# Substitutions in a minibinder directed at TsaE

The target is the bacterial tRNA threonylcarbamoyladenosine biosynthesis protein TsaE.

Target sequence: MTIETNNPEETIELGKRLGLGLTKGTIIGFFGDLGSGKTTMIKGIAQGLGVKDLVKSPSFVVVTEYQGKFPVYHIDLYRINKPDELLEIGFFDYLYGDGVSLVEWAERAGNLLPDNAVKIKIEIINHNQRRITITNLSQPL

Starting binder sequence: MSRYAFRFIRRLRRELSRNIPFSLKDANGILNVFYAFGSPEAFEELERLLQSYFSRHGEPFEFRPER

Structure prediction before any mutation:
């Protein structure tokens, strides 16, 4: 499905709607350029999952865990260049674990992102507008 | 090989008893990372688990190393 948002608040609200419906074990890969709104949407998703913590873009931390109605693993692959680094951070343990995995820069995982993972592509249309494409979602929004 | 490899294998053993879906492609991709970067023990245990899982589901699994 494809949805356009006109400001960051609409992107957060879309994320919140998505988060309310997520089930344990869901894997979401995010695709989009720097500044496209990946972390903005993740803030919304985390809110929908009941996370109370401040969600922010990781700087030097590859994985941040939050607690919502189940664990939320915020994984930022921006600095990952090789598959052995995925083992070093416990990537598969998070993905196939007991929570929801939200993977920024998911293209860095290549074919190690499961084919059935939810994929969210965020395209910049202009300063305020985003086009958000969601694939492999098991339940419609 | 990190402690996460053996933790993953233990968790996977529990989850496969619940018939969690796993594609042949996903299984081969993960096993290739273990083949290239894991210990021989971790690779062999993971391969055995995946072969057992797919055999029970009527889908023979054959590990295909990447070049």
């Amino acid at each position: 499905m494809t949805i356009e948002t006109n400001n960051p608040e609409e992107t957060i609200e879309l994320g919140k709607r998505l988060g309310l419906g997520l089930t344990k074990g869901t894997i979401i890969g995010f695709f989009g350029d720097l500044g496209s709104g990946k972390t903005t949407m993740i803030k919304g998703i985390a809110q929908g999952l009941g996370v109370k913590d401040l969600v922010k873009s990781p700087s030097f931390v590859v994985v941040t865990e939050y607690q919502g109605k189940f664990p939320v693993y915020h994984i930022d692959l921006y600095r990952i260049n090789k598959p052995d680094e995925l083992l070093e951070i416990g990537f598969f343990d998070y993905l196939y674990g007991d929570g929801v995995s939200l993977v920024e820069w998911a293209e860095r995982a290549g074919n190690l992102l499961p084919d059935n993972a939810v994929k969210i592509k965020i395209e910049i249309i202009n300063h305020n507008q985003r086009r958000i494409t969601i694939t492999n979602l098991s339940q419609p929004l | 090989m990190s402690r996460y490899a053996f933790r993953f294998i233990r968790r996977l053993r529990r989850e496969l008893s619940r018939n969690i879906p796993f594609s042949l492609k996903d299984a081969n991709g993960i096993l290739n990372v273990f083949y290239a970067f894991g210990s021989p023990e971790a690779f062999e245990e993971l391969e055995r688990l995946l072969q057992s899982y797919f055999s029970r589901h009527g889908e023979p699994f054959e590990f295909r190393p990447e070049r």

All structures and effects on binding described here are computed, and would have to be confirmed by experiment.

## Trial 1: F8Q and K25G

F8Q makes an aromatic position in the binder's first helix polar, and K25G removes a charged side chain from its second. Neither original residue has assignable contacts, because the starting design cannot be placed reliably on the target.

The pair is predicted to be deleterious, so the starting design remains the baseline. Placement is still uncertain, and no contacts explain the result, although glycine may weaken helix 2.

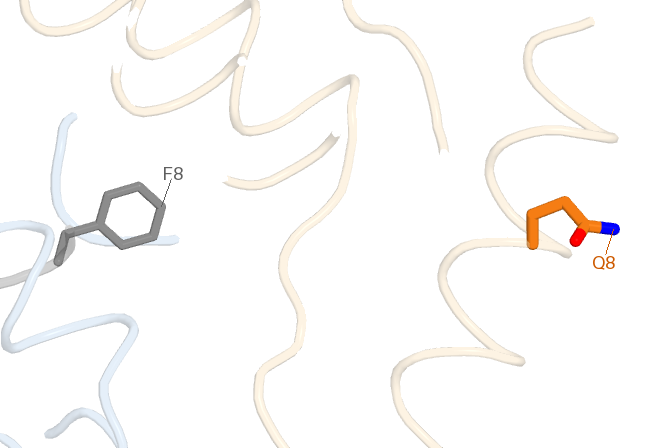
The F8Q site with the designs superimposed and no target residue close enough to draw; close-ups show old side chains in gray, new ones in orange and target residues in blue. The close-ups each come from a single predicted structure, whose polar contacts are dashed; only those that persist from model to model count as bonds in the text.

## Trial 2: D26L and F37V

Both substitutions fall in helix 2, where D26L replaces an acid with a hydrocarbon and F37V trades a ring for a small branched group. The old residues have no known partners.

The predicted effect is deleterious, and the baseline stands. This variant also lacks a dependable binding mode, leaving the cause open.

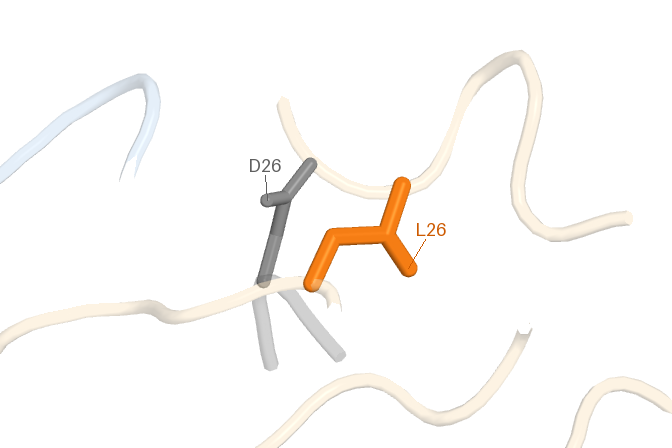
The D26L site in superimposed designs, with no target residue near enough to show.

## Trial 3: Y4F, F22L and V33R

Y4F removes a hydroxyl from helix 1, F22L shrinks a residue in the following loop, and V33R adds a positive charge to helix 2. Baseline contacts are undefined at all three sites.

Together they are predicted to be deleterious and are dropped. With no trustworthy complex to inspect, the loss cannot be traced to any one of them.

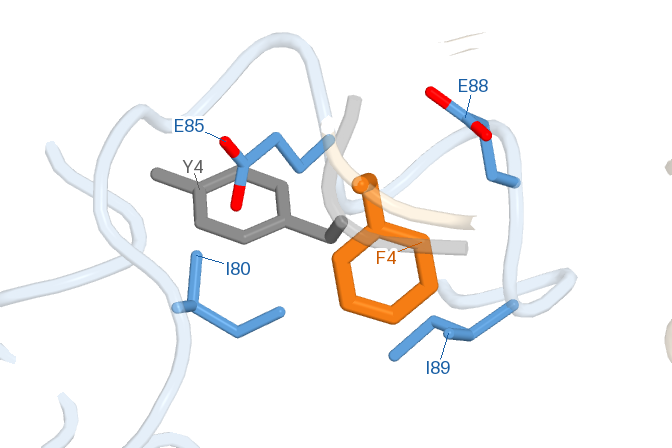
Y4F in superimposed designs, with target residues I80, E85, E88 and I89.

## Trial 4: R11L and D26P

Two charged binder residues, neither with established contacts, are replaced: R11L in helix 1 and D26P in helix 2.

The combination is predicted to be deleterious, and the baseline is unchanged. The variant's position on the target remains unresolved. Proline may disturb its helix, but its effect is not separated from that of the leucine.

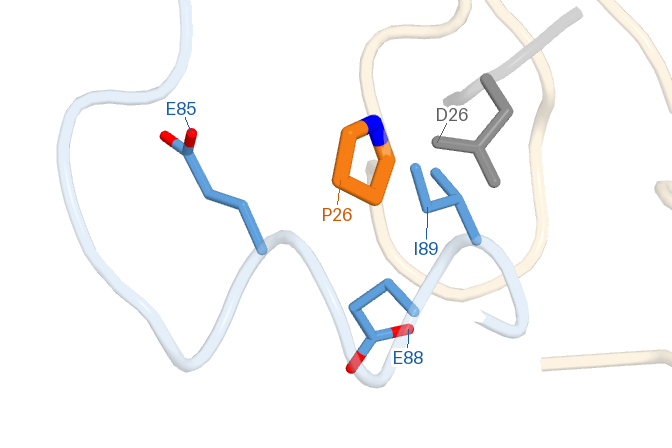
D26P in superimposed designs, with target residues E85, E88 and I89.

## Trial 5: I30K and V33L

In helix 2, I30K puts a charge at a hydrophobic position and V33L enlarges the side chain one turn along. What the original residues touch is unknown.

A deleterious effect is predicted, and neither is retained. No reliable interface emerges to explain it, though lysine would be costly if position 30 were buried.

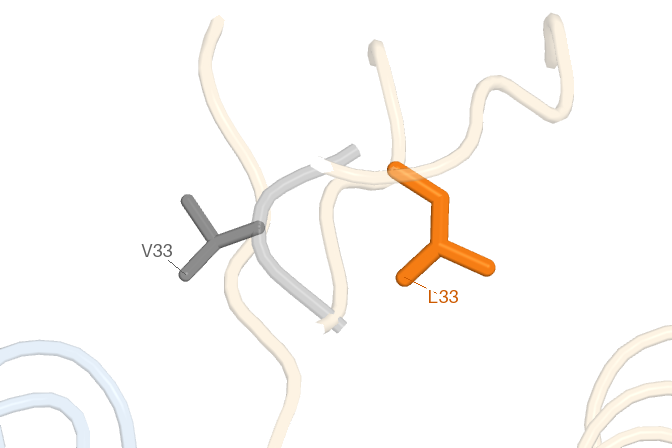
The V33L site in superimposed designs, with no target residue within drawing range.

## Trial 6: G29A and F37Y

G29A adds a methyl group to helix 2 and F37Y adds a hydroxyl, both at positions with no defined partners so far.

The pair is predicted to be beneficial and becomes the baseline. The binder now has a credible placement, with its Y37 resting against target P83 and D84 and its A29 grazing target N111 and L112. Alanine probably steadies the helix, while tyrosine offers a ring to the proline and a polar tip suited to the acidic surroundings. Either could account for the gain.

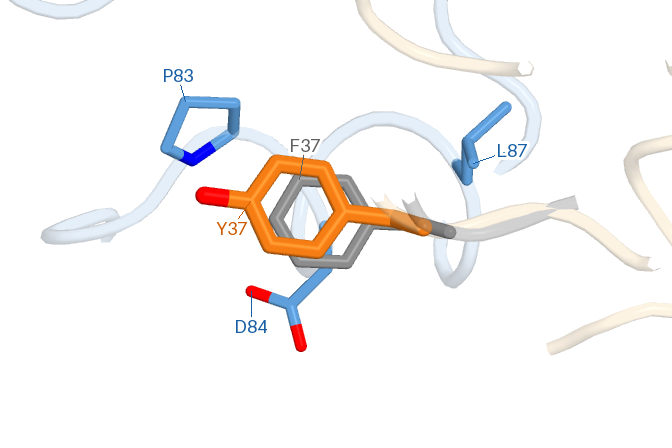
F37Y with target residues P83, D84 and L87.

## Trial 7: M1K and K25I

M1K alters the binder's first residue, which lies against target E88. K25I replaces a lysine that meets target D115 through both packing and a salt bridge.

The change is predicted to be neutral, so the baseline stays. Binder K1 finds no lasting partner, and I25 only brushes target D115. The lost interactions may contribute little, as is common for those exposed to water.

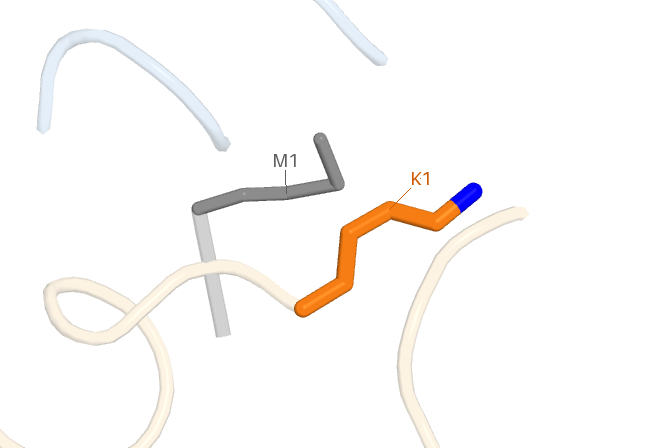
The M1K site in superimposed designs, with no target residue close enough to draw.

## Trial 8: E15Q and K25R

E15Q neutralizes a helix 1 residue in light contact with target Y96. K25R keeps the positive charge of the lysine paired with target D115.

These substitutions are predicted to be beneficial, and both are carried forward. Binder Q15 still only skims Y96, whereas R25 hydrogen-bonds to the backbone of target N111 and L113 and lies along N111 and D115. Binder A29 settles against N111, and binder D26 loses a close approach to the like charge of D115, although binder V33 parts from target F92.

Arginine's branched set of hydrogen-bond donors plausibly suits this target loop. Removing a negative charge that faces an acidic surface may help as well.

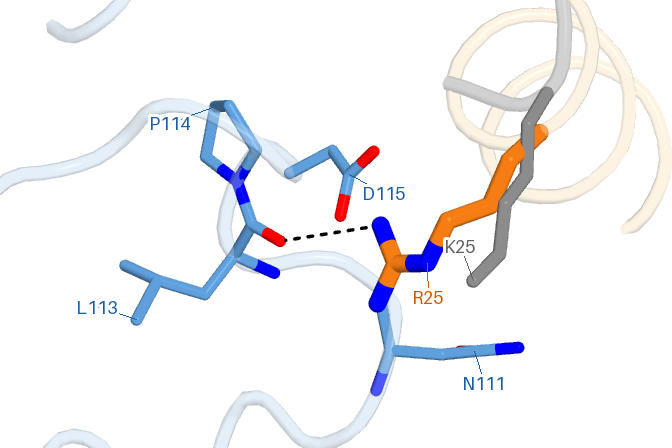
K25R with target residues N111, L113, P114 and D115.

## Trial 9: R11L and F22M

R11L removes an arginine that touches target D93 and G97, forming a salt bridge with D93 and a hydrogen bond to its backbone. F22M replaces a loop residue that leans on target Y96.

The prediction is strongly beneficial, and this variant becomes the baseline. Binder L11 packs against D93 and Y96, while M22 keeps the loop's contact with Y96. Elsewhere, binder Q15 gains a hydrogen bond to target D98 and M1 reaches target D84. Binder Y4 loses contact with target I89 and G90, and binder R7 stops packing against D93.

Nonpolar cover for the target tyrosine may be worth more than the lost salt bridge, though neither substitution is isolated. R11L also appears in trial 4, where its companion, D26P, or the different background may explain the opposite outcome.

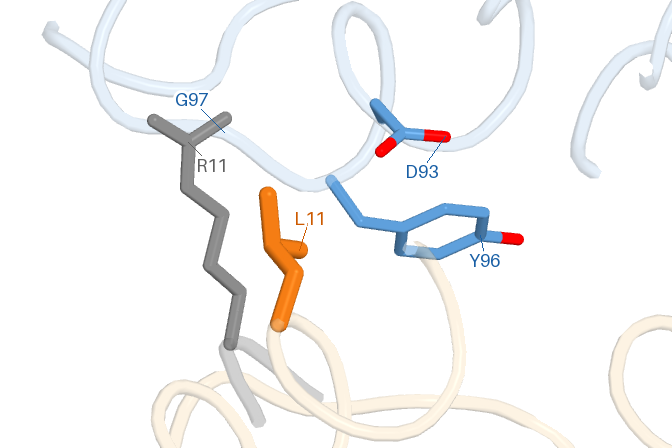
R11L with target residues D93, Y96 and G97.

## Trial 10: M1L and F34S

M1L changes the residue lying against target D84 and E88. In helix 2, F34S exchanges a ring in contact with target L87 for a small polar group.

This pair is predicted to be strongly deleterious and is discarded. Neither new residue holds a steady contact. Helix 1 is affected too: binder F8, L11 and Q15 lose their interactions with target D93, Y96 and D98, respectively, although binder R7 and V33 regain some packing. A likely cause is that serine cannot fill the hydrophobic space beside L87, but M1L may contribute.

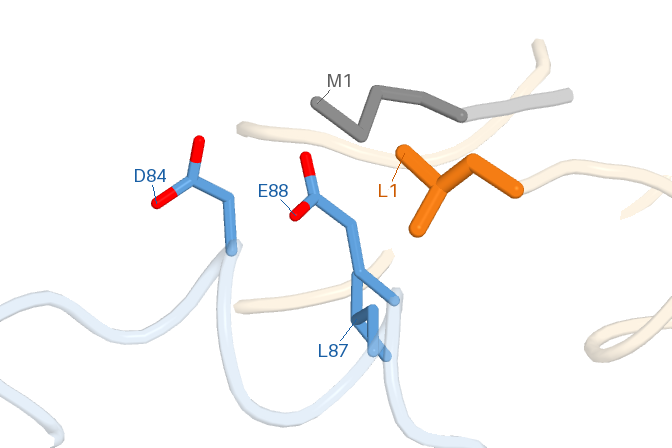
M1L with target residues D84, L87 and E88.

## Trial 11: L11E, R25Y and D26F

L11E replaces the leucine against target D93 and Y96. R25Y removes the arginine that bonds to the backbone of target N111 and L113 and, in this baseline, pairs with D115. D26F replaces an aspartate that touches target P114 and D115 and hydrogen-bonds to the latter's backbone.

A strongly deleterious effect is predicted, and the baseline holds. The variant can no longer be placed reliably. Glutamate may be repelled by target D93, and the two rings are unlikely to reproduce the polar bonds to the target loop.

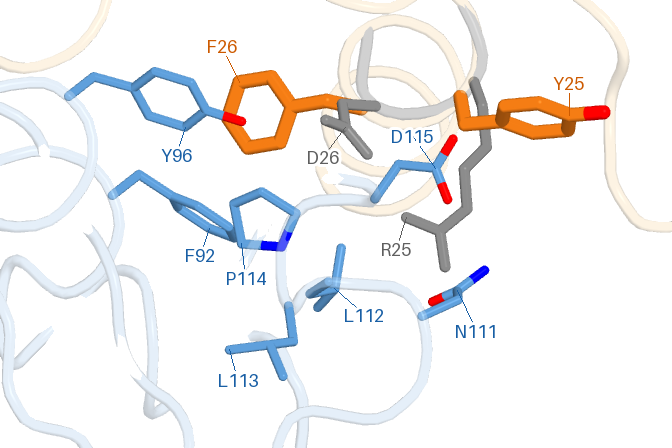
D26F and R25Y in superimposed designs, with target residues F92, Y96 and N111 through D115.

## Trial 12: Y4P and S23L

Y4P replaces a tyrosine near the start of helix 1 that contacts target L87 and E88. S23L enlarges a loop residue that just reaches target D115.

The two are predicted to be beneficial and enter the baseline. Binder P4 keeps both of the tyrosine's partners, and L23 now rests on target N116. Proline is often tolerated in a helix's first turn and may stiffen it, while leucine appears to extend the interface.

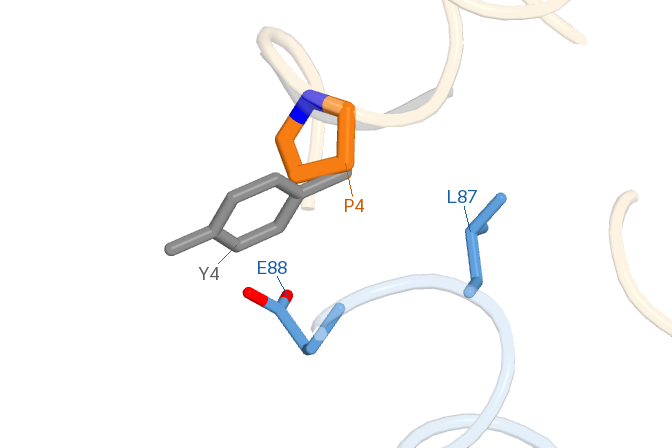
Y4P with target residues L87 and E88.

## Trial 13: M1L, S2D and V33L

M1L replaces a methionine now touching target D84, L87 and E88, and S2D changes a serine with no steady partner. V33L enlarges a helix 2 residue against target P83 and L112.

The set is predicted to be beneficial, and all three are kept. Binder L33 adds target F92 to its contacts, L1 retains only E88, and D2 makes no lasting contact. Leucine 33 may fill the hydrophobic patch more fully, and aspartate may stabilize the start of helix 1.

V33L and M1L are thus acceptable in this background, which casts suspicion on I30K in trial 5 and F34S in trial 10.

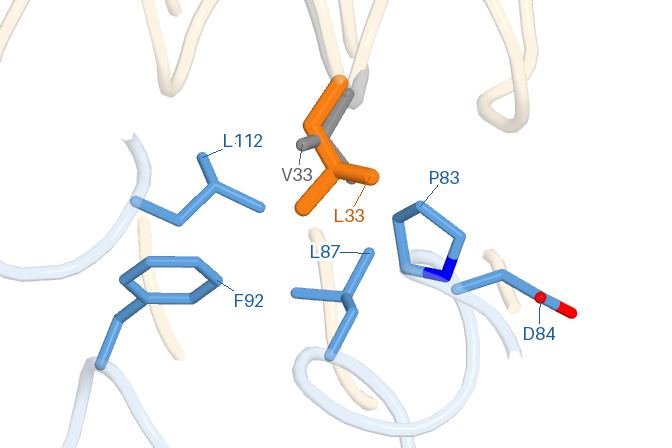
V33L with target residues P83, D84, L87, F92 and L112.

## Trial 14: L23S and L24D

L23S restores serine where leucine meets target N116. L24D puts an acid at a helix 2 position with no stable target contact.

The predicted effect is neutral, and the baseline is retained. Binder S23 makes glancing contact with target D115, and D24 has no steady partner. The N116 contact therefore seems dispensable, unless L24D offsets its loss.

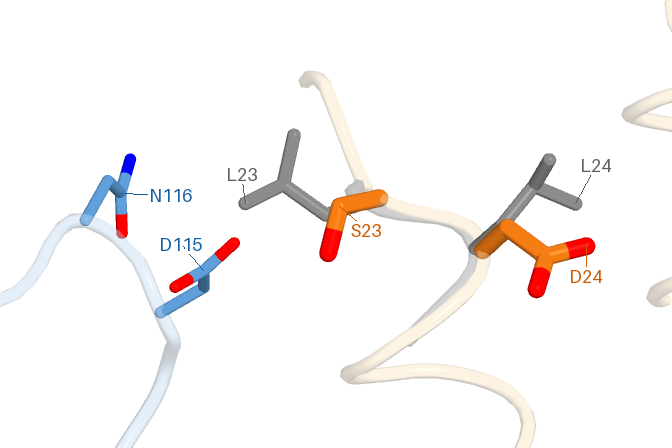
L23S and L24D with target residues D115 and N116.

## Trial 15: R7M, A29Y and E66L

R7M removes the helix 1 arginine that forms a salt bridge with target D93. A29Y enlarges the alanine against target N111, and E66L replaces a glutamate near the binder's end that hydrogen-bonds to the same asparagine.

The combination is predicted to be strongly deleterious and is not adopted. No dependable binding mode survives. Tyrosine may be too large for the space at position 29, and the other new side chains cannot replace the lost polar interactions.

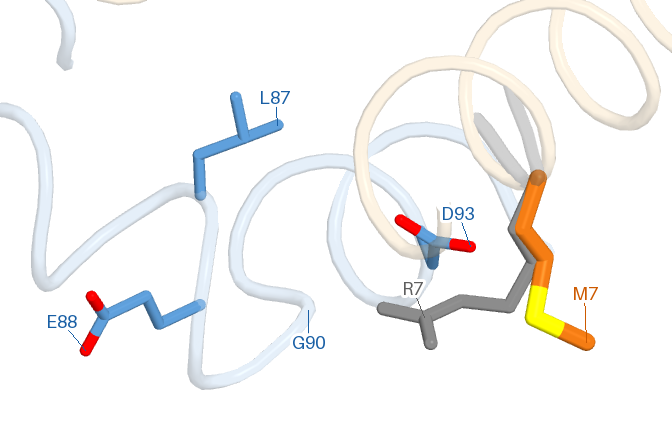
R7M in superimposed designs, with target residues L87, E88, G90 and D93.

## Trial 16: R18N and F34K

R18N shortens and neutralizes the helix 1 residue paired with target D98. F34K places a charge where phenylalanine meets target L87.

The prediction is strongly deleterious, leaving the baseline as it is. The variant's placement is too uncertain to give contacts. Burying lysine against leucine would be costly, and losing the salt bridge may add to the penalty.

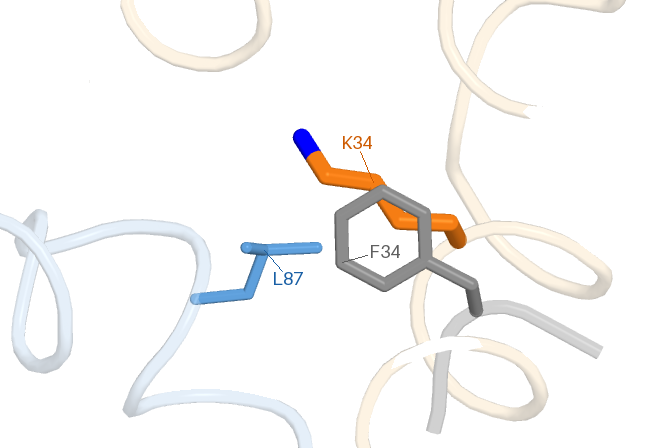
F34K in superimposed designs, with target residue L87.

## Trial 17: Q15E and F34M

Q15E replaces an amide that now hydrogen-bonds to target D98 and to the backbone of target Y96 and G97. F34M swaps the ring against target L87 for a flexible nonpolar chain.

These substitutions are predicted to be strongly deleterious, and neither is kept. Again the complex is poorly defined. Glutamate lacks glutamine's donor group and would bring a like charge toward D98, while methionine may be a poor match for the ring's shape. The two explanations cannot be separated.

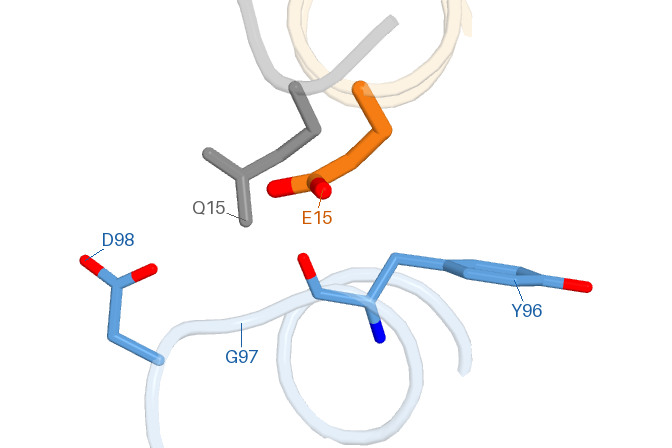
Q15E in superimposed designs, with target residues Y96, G97 and D98.

## The resulting design

The best design is that of trial 13, predicted to be far better than the start and modelled with a well-defined interface. It carries M1L, S2D, Y4P, R11L, E15Q, F22M, S23L, K25R, G29A, V33L and F37Y.

Final binder sequence: LDRPAFRFIRLLRRQLSRNIPMLLRDANAILNLFYAYGSPEAFEELERLLQSYFSRHGEPFEFRPER

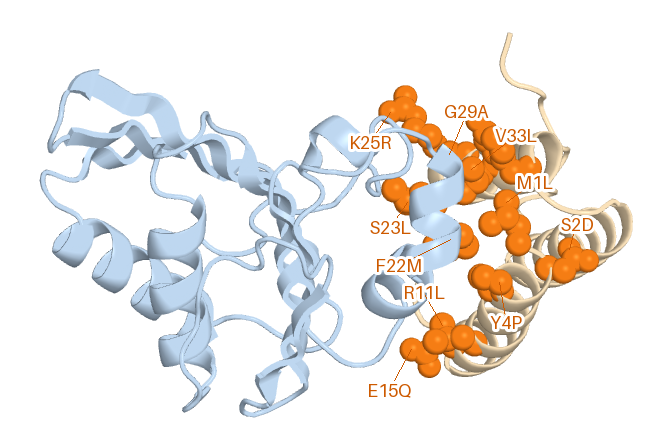
The whole final complex, with the target in pale blue, the binder in pale orange and side chains that differ from the start as orange spheres.

## What TsaE wants from a binder

The predictions favor a hydrophobic center. Binder F8, L11, M22 and I30 gather around target Y96, and binder F8, I30 and L33 cover target F92. Along helix 2, the favored residues are a small alanine at 29 against target N111, leucine at 33, phenylalanine at 34 against target L87, and tyrosine at 37 against target P83 and D84.

Around this center, they favor positive charges and hydrogen-bond donors facing the target's acids. Binder R7, R18 and R25 pair with target D93, D98 and D115, respectively. A neutral amide at binder position 15 bonds to D98 and the neighboring backbone, while binder D26 and E66 bond to the target's D115 backbone and N111. Binder positions 1, 2, 23 and 24 appear more permissive, and the charge at 25 is lost without net cost in one trial.

The predictions disfavor designs with acids at binder positions 11 or 15, positive charges at 30, 33 or 34, bulk at 29, or replacements for D26 or F34. Because every trial combines substitutions, these preferences are inferences about individual positions.